The starting design is a 117-residue nanobody, modelled against a sulfite reductase (possibly a single domain of it) from an unclassified Thermopetrobacter. Every structure and outcome here comes from computation, and none has been confirmed by experiment. Residues are numbered sequentially along each chain, not by an antibody scheme.

Target sequence: MPTTIQHIIHPGATSDTPEFPDAPPEWSPAMAVERAKELGIEMTDEIREVIRVLQGAYRDEPEPPLRRLHDALEGRFAKQGGVKHLYAVFGRGPITAGCYLAGLQPPAGAVDQGFGSVA

Starting binder: QVQLQESGGGLVQPGGSLRLSCAASGSTSGYIIRGWYRQAPGKQREPVAISLNSGTTAYAEPVKGRFTISRDNAQNKVYLQMNSLKPEDTAVYYCWLRGRSPRSQSWGQGTQVTVSS

The binder's CDR1 rests on the target's loops: I32 and I33 lie against target P25, Y31 lies against target P62, and S29 hydrogen-bonds to target E63. Framework P47 and CDR2's I50 cover a helix bearing target I5 and I9, while binder L52 and T56 meet target E26. CDR3, from R100 to R103, spans target H10, P21, D22, Y58, R59, P62 and L104. Each mutant is built on, and compared with, the best design so far, called the incumbent. Edits always refer to the binder.

Which way does predicted affinity move with P102→W/S104→E?

Result: Sharply downward. In the incumbent, CDR3's P102 sits against target H10 and D22, and S104 grazes target Y58, R59 and P62. The mutant cannot be placed reliably on the target. Trading a rigid proline for a bulky ring could distort the loop, and glutamate adds negative charge near an acidic stretch, but either edit might be responsible.

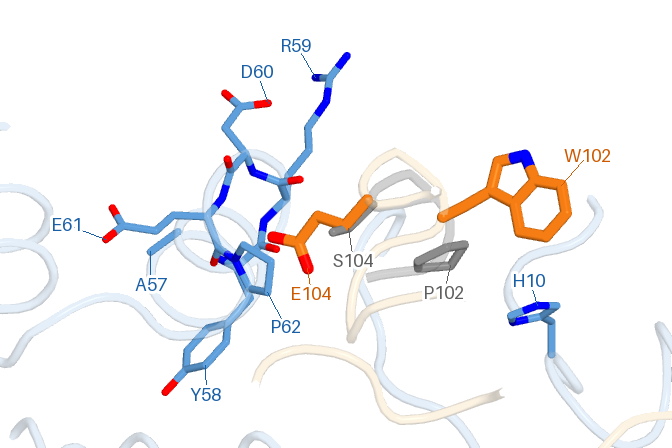
P102→W/S104→E laid onto the incumbent's pose near target H10, Y58, R59 and P62, with old side chains gray, new ones orange and target residues blue. In every panel, a dashed line is a polar contact in that particular model; the text counts only contacts that most of the models share.

Does R98→V/R103→V weaken predicted binding?

Result: Yes, greatly. Binder R103 forms a salt bridge with target D22 and leans on target P21 and R59, while R98 only brushes the region around target I9 and P25. Short, uncharged valines can offer neither the reach nor the charge of these CDR3 arginines, and no dependable pose emerges. Their separate shares of the loss are unknown.

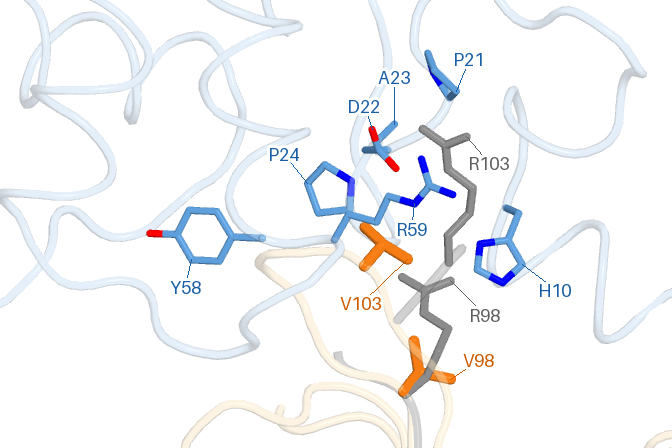
R98→V/R103→V laid onto the incumbent's pose, with target H10, P21, D22 and R59.

How does R98→K stack up against the incumbent on predicted binding?

Result: Far behind it. Lysine keeps the positive charge, yet the model no longer settles on a pose. R98's faint contacts with target I9, H10, A23, P24 and P25 hardly explain so large a drop. Arginine's flat guanidinium tip, with its extra hydrogen-bond donors, may matter more than charge alone.

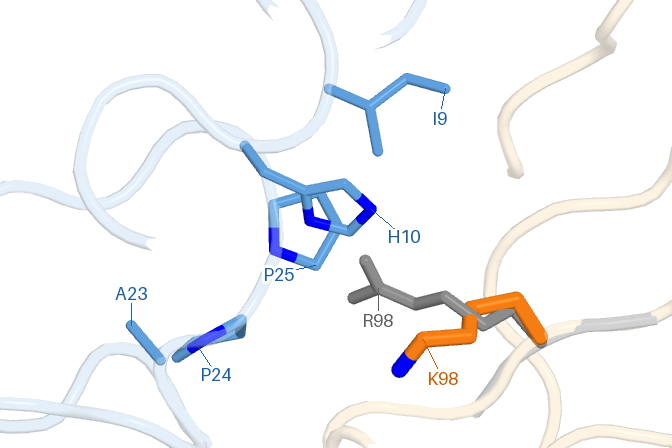
R98→K laid onto the incumbent's pose beside target I9, H10 and A23 to P25.

What would you expect of binding if A58→L were applied?

Result: Expect weaker binding, likely. This CDR2 alanine just reaches target I5 and I8. Leucine looks like a natural partner for those hydrophobic helix residues, but the mutant's placement is uncertain, so its contacts offer no explanation.

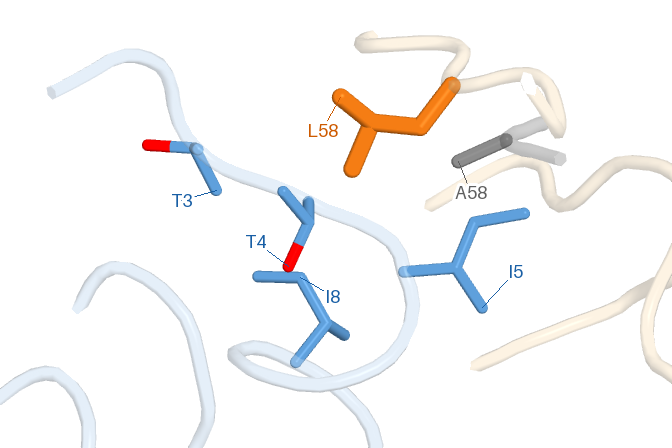
A58→L beside target T3, T4, I5 and I8.

In which direction does R103→A take predicted affinity?

Result: Steeply downward. Alanine cannot make the salt bridge to target D22 or stretch along target P21 and R59, and the complex loses its clear pose. This single edit suggests that the arginine is worth keeping, despite lying near the like charge of target R59.

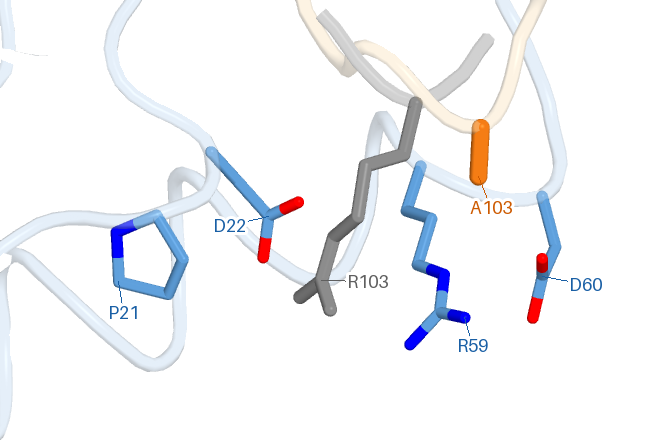
R103→A laid onto the incumbent's pose, with target P21, D22, R59 and D60.

Does S101→L/R103→S weaken binding in the model?

Result: Yes, by a wide margin. Binder S101 nestles against target D22 and R59 and hydrogen-bonds to D22, which leucine's side chain cannot do. Serine at 103 also gives up the salt bridge, and no trustworthy pose remains. Since removing R103 is already very costly, this says little about leucine itself.

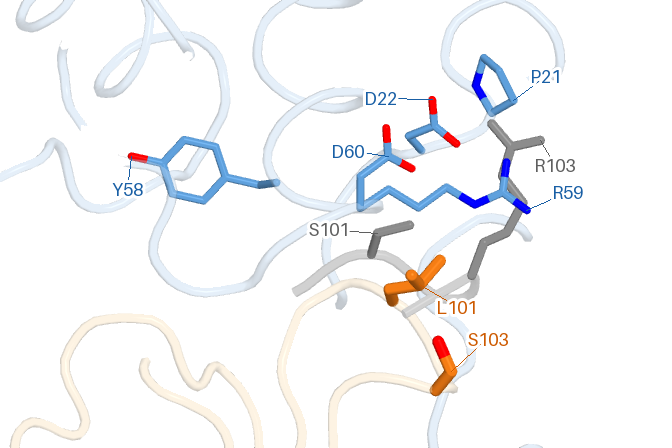
S101→L/R103→S near target P21, D22, Y58, R59 and D60.

How does G30→N compare with the incumbent on predicted binding?

Result: Roughly level. The CDR1 glycine skims target P62 and E63, and asparagine makes fuller contact with P62. A modest side chain apparently fits here without adding much, so the starting design remains the incumbent.

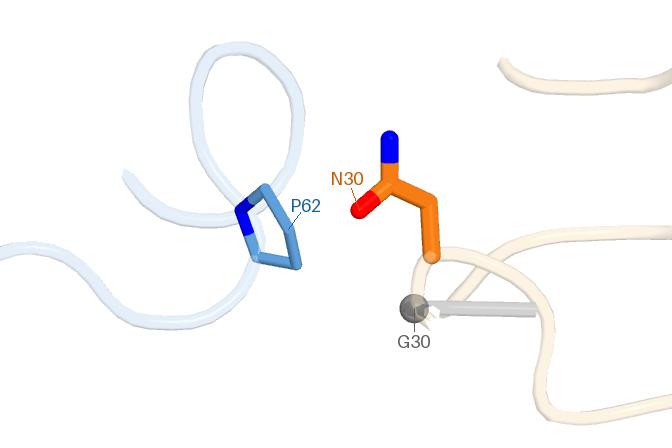
G30→N beside target P62, with the old binder laid onto the new pose.

What would you expect if A58→L/R100→Y were modelled against the target?

Result: Expect much stronger binding, probably. Binder L58 now settles against target I5 and I8, which alanine only grazed. In CDR3, Y100 retains arginine's contacts with target Y58 and L104 and adds target P24, though the hydrogen bond to the backbone of target P62 goes. Binder L52 also leaves target P25.

An aromatic ring plausibly suits this largely hydrophobic patch better than a charged chain. Leucine alone was unfavorable, so the gain depends on the tyrosine being present, but whether leucine now helps is unresolved. This mutant becomes the incumbent, and both edits carry forward.

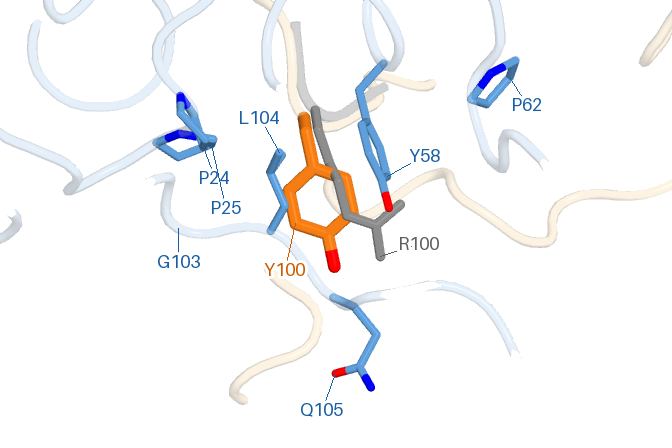
R100→Y among target P24, P25, Y58, P62 and L104.

Which way does computed affinity go with R98→T?

Result: Downward. In the new incumbent, binder R98 hydrogen-bonds to the backbone of target I9 and rests against target P25. Threonine keeps no consistent contact with the target, probably because it is too short to span the gap.

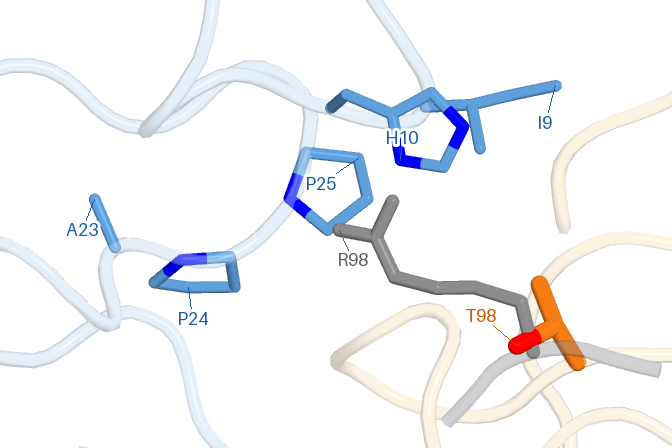
R98→T facing target I9, H10, P24 and P25.

Does I32→V/P102→S weaken predicted binding?

Result: No, binding looks about the same. Valine in CDR1 preserves isoleucine's contact with target P25, while serine in CDR3 lets go of target D22, which the proline touched. Unless the edits offset each other, both positions seem to tolerate a smaller residue. Neither edit is kept.

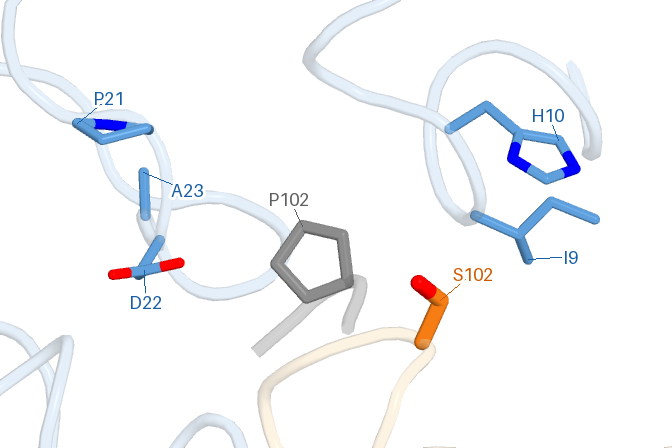
P102→S near target H10, P21 and D22.

Where does I32→M/Y100→W stand against the incumbent on predicted binding?

Result: Far behind it. Methionine only brushes target P24, P25 and G103, where isoleucine sat firmly on P25. Tryptophan keeps tyrosine's contacts with target P24, Y58 and L104, adds target R59, and hydrogen-bonds to the backbone of target Y58. Extra contacts evidently do not guarantee a better design. The looser fit at 32 or the bulk at 100 could be at fault.

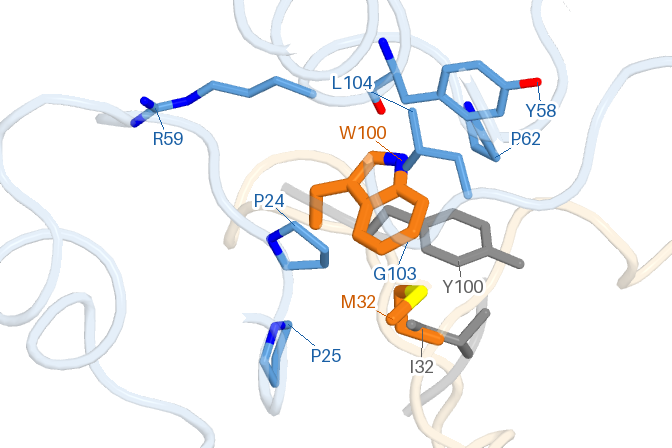
I32→M/Y100→W with target P24, P25, Y58, R59 and L104.

What would you expect Y100→I to do to binding?

Result: Expect it to weaken, most likely. Isoleucine still meets target P24 and Y58 but loses target L104. Elsewhere, binder R103 gains contact with target P21 and binder S104 hydrogen-bonds to the backbone of target R59, without making up the difference. Hydrophobicity alone seems insufficient, and tyrosine's longer, flat side chain may be what bridges the patch.

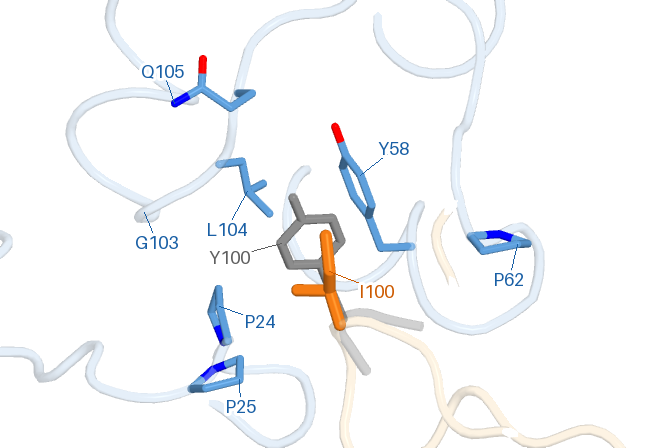
Y100→I among target P24, Y58, G103 and L104.

In which direction does predicted affinity move with G30→R?

Result: Downward. Arginine lies against target P62, which glycine only skimmed, but neighboring binder Y31 loses its own hold on that proline. Since the smaller asparagine was tolerated, the long side chain may be displacing a useful contact. No salt bridge to the nearby acidic residues appears in return.

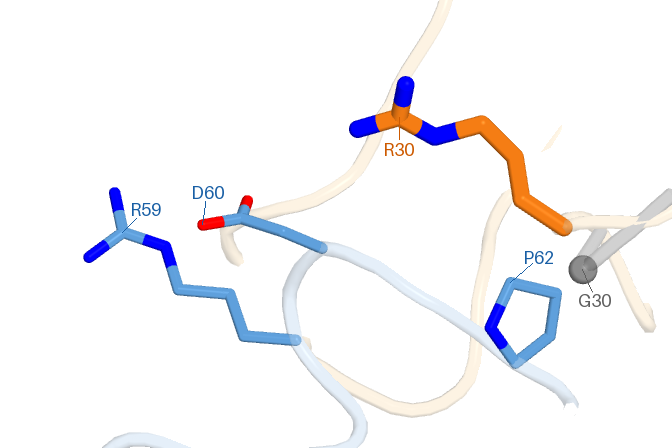
G30→R near target R59, D60 and P62, with the old binder laid onto the new pose.

Does S101→G weaken modelled binding?

Result: No, it strengthens it greatly. Serine's hydrogen bond to target D22 and its contacts with D22 and R59 give way to a backbone-to-backbone hydrogen bond between G101 and target Y58. Binder Y100 extends to target G103 and Q105, and binder I33 gains target I9, although binder I50 slips off target I8.

Glycine has no side chain and allows unusual backbone angles, so it probably lets CDR3 lie closer to the target's helix. The edit joins L58 and Y100 in the new incumbent.

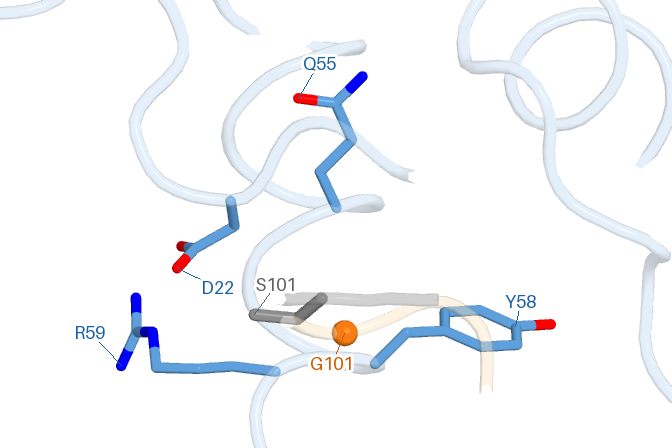
S101→G beside target D22, Q55, Y58 and R59.

How does R98→K/Y100→F stack up against the incumbent on computed binding?

Result: Behind it. Phenylalanine keeps all of tyrosine's contacts, with target P24, Y58, G103, L104 and Q105. Lysine touches target I9 and P25 but lacks arginine's hydrogen bond to the I9 backbone. CDR2 loosens too: binder S54 and T56 lose their hydrogen bonds to target E26, and binder L58 leaves target I5. The earlier loss with lysine alone makes it the likelier cause, though the missing tyrosine hydroxyl may also count.

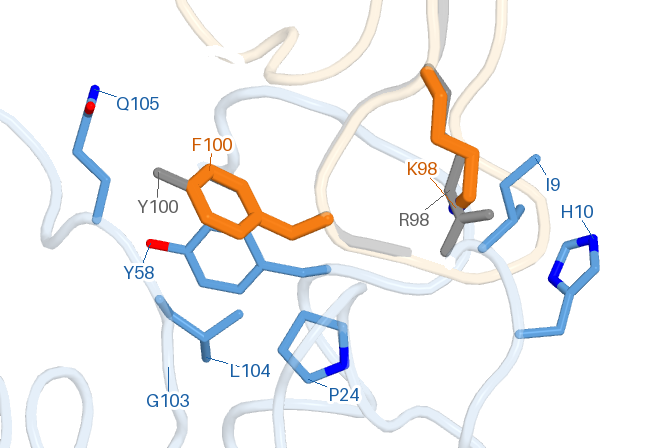
R98→K/Y100→F with target I9, H10, P24, Y58 and L104.

What would you expect of binding with G101→T/R103→S?

Result: Expect it to be much weaker, probably. In this incumbent, binder R103 forms a salt bridge with target D60, lies along target R59 and D60, and bonds backbone to backbone with R59. Serine holds none of this steadily. Threonine touches target R59 but forfeits glycine's backbone bond to target Y58.

Binder Y31, L58 and Y100 also lose target P62, I5 and G103 respectively, while binder I50 regains target I8. Both edits disturb the same backbone pairing, so the blame cannot be divided.

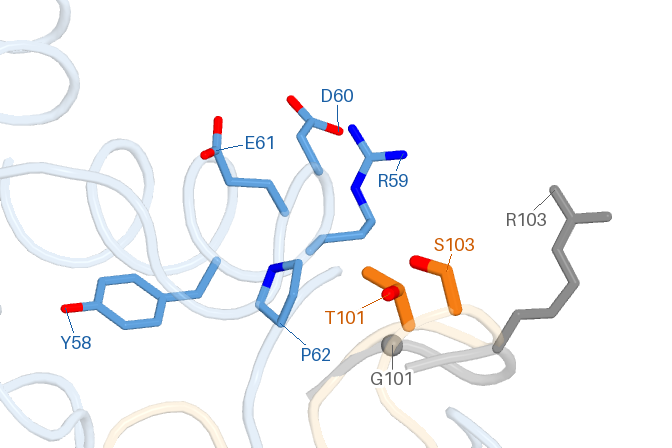
G101→T/R103→S along target Y58 to P62, with the old binder laid onto the new pose.

Which way does predicted affinity shift with G101→Y?

Result: Sharply downward. A large ring replaces the glycine whose backbone bonds to target Y58, and the model finds no convincing placement. This fits the inference that position 101 approaches the target too closely to carry much of a side chain.

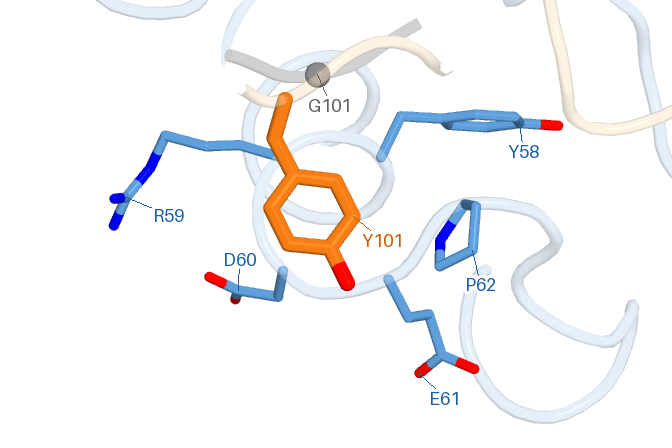
G101→Y next to target Y58, R59, D60, E61 and P62.

The best design overall is the incumbent carrying A58→L/R100→Y/S101→G. It is predicted to bind far better than the starting design, and its interface is modelled with confidence.

Final binder: QVQLQESGGGLVQPGGSLRLSCAASGSTSGYIIRGWYRQAPGKQREPVAISLNSGTTLYAEPVKGRFTISRDNAQNKVYLQMNSLKPEDTAVYYCWLRGYGPRSQSWGQGTQVTVSS

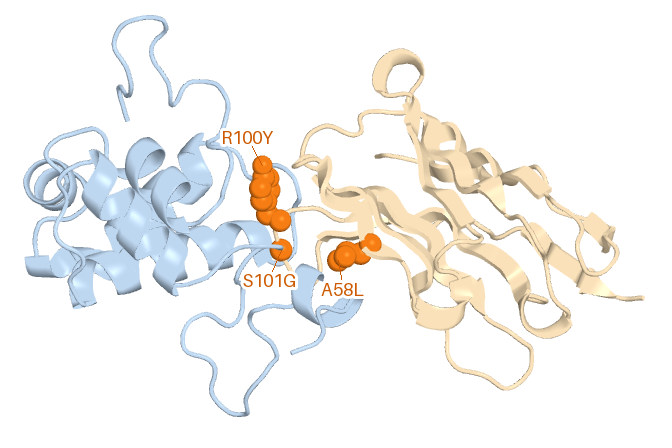
The whole final complex, with the target pale blue, the binder pale orange and side chains that differ from the start as orange spheres.

For this target, the predictions favor a binder whose CDR3 carries the interface. They favor arginine at binder 98 to reach the backbone of target I9, and tyrosine at 100 to span target P24, Y58 and L104. Glycine at 101 allows backbone pairing with target Y58, and arginine at 103 supplies a partner for an acidic residue, target D60 in the final pose.

Around that core, the favored design has hydrophobic residues against the target's I5, I8 and I9, including binder L58, whose own contribution is unproven. A branched isoleucine or valine at binder 32 meets target P25. Binder S54 and T56 hydrogen-bond to target E26, though neither was varied.

The predictions argue against replacing either CDR3 arginine at 98 or 103, even with lysine at 98. They also disfavor isoleucine at 100, a bulky residue at 101 and arginine at 30. Tryptophan at 100 or 102, phenylalanine at 100, methionine at 32 and glutamate at 104 merit caution, but each appears only alongside another edit.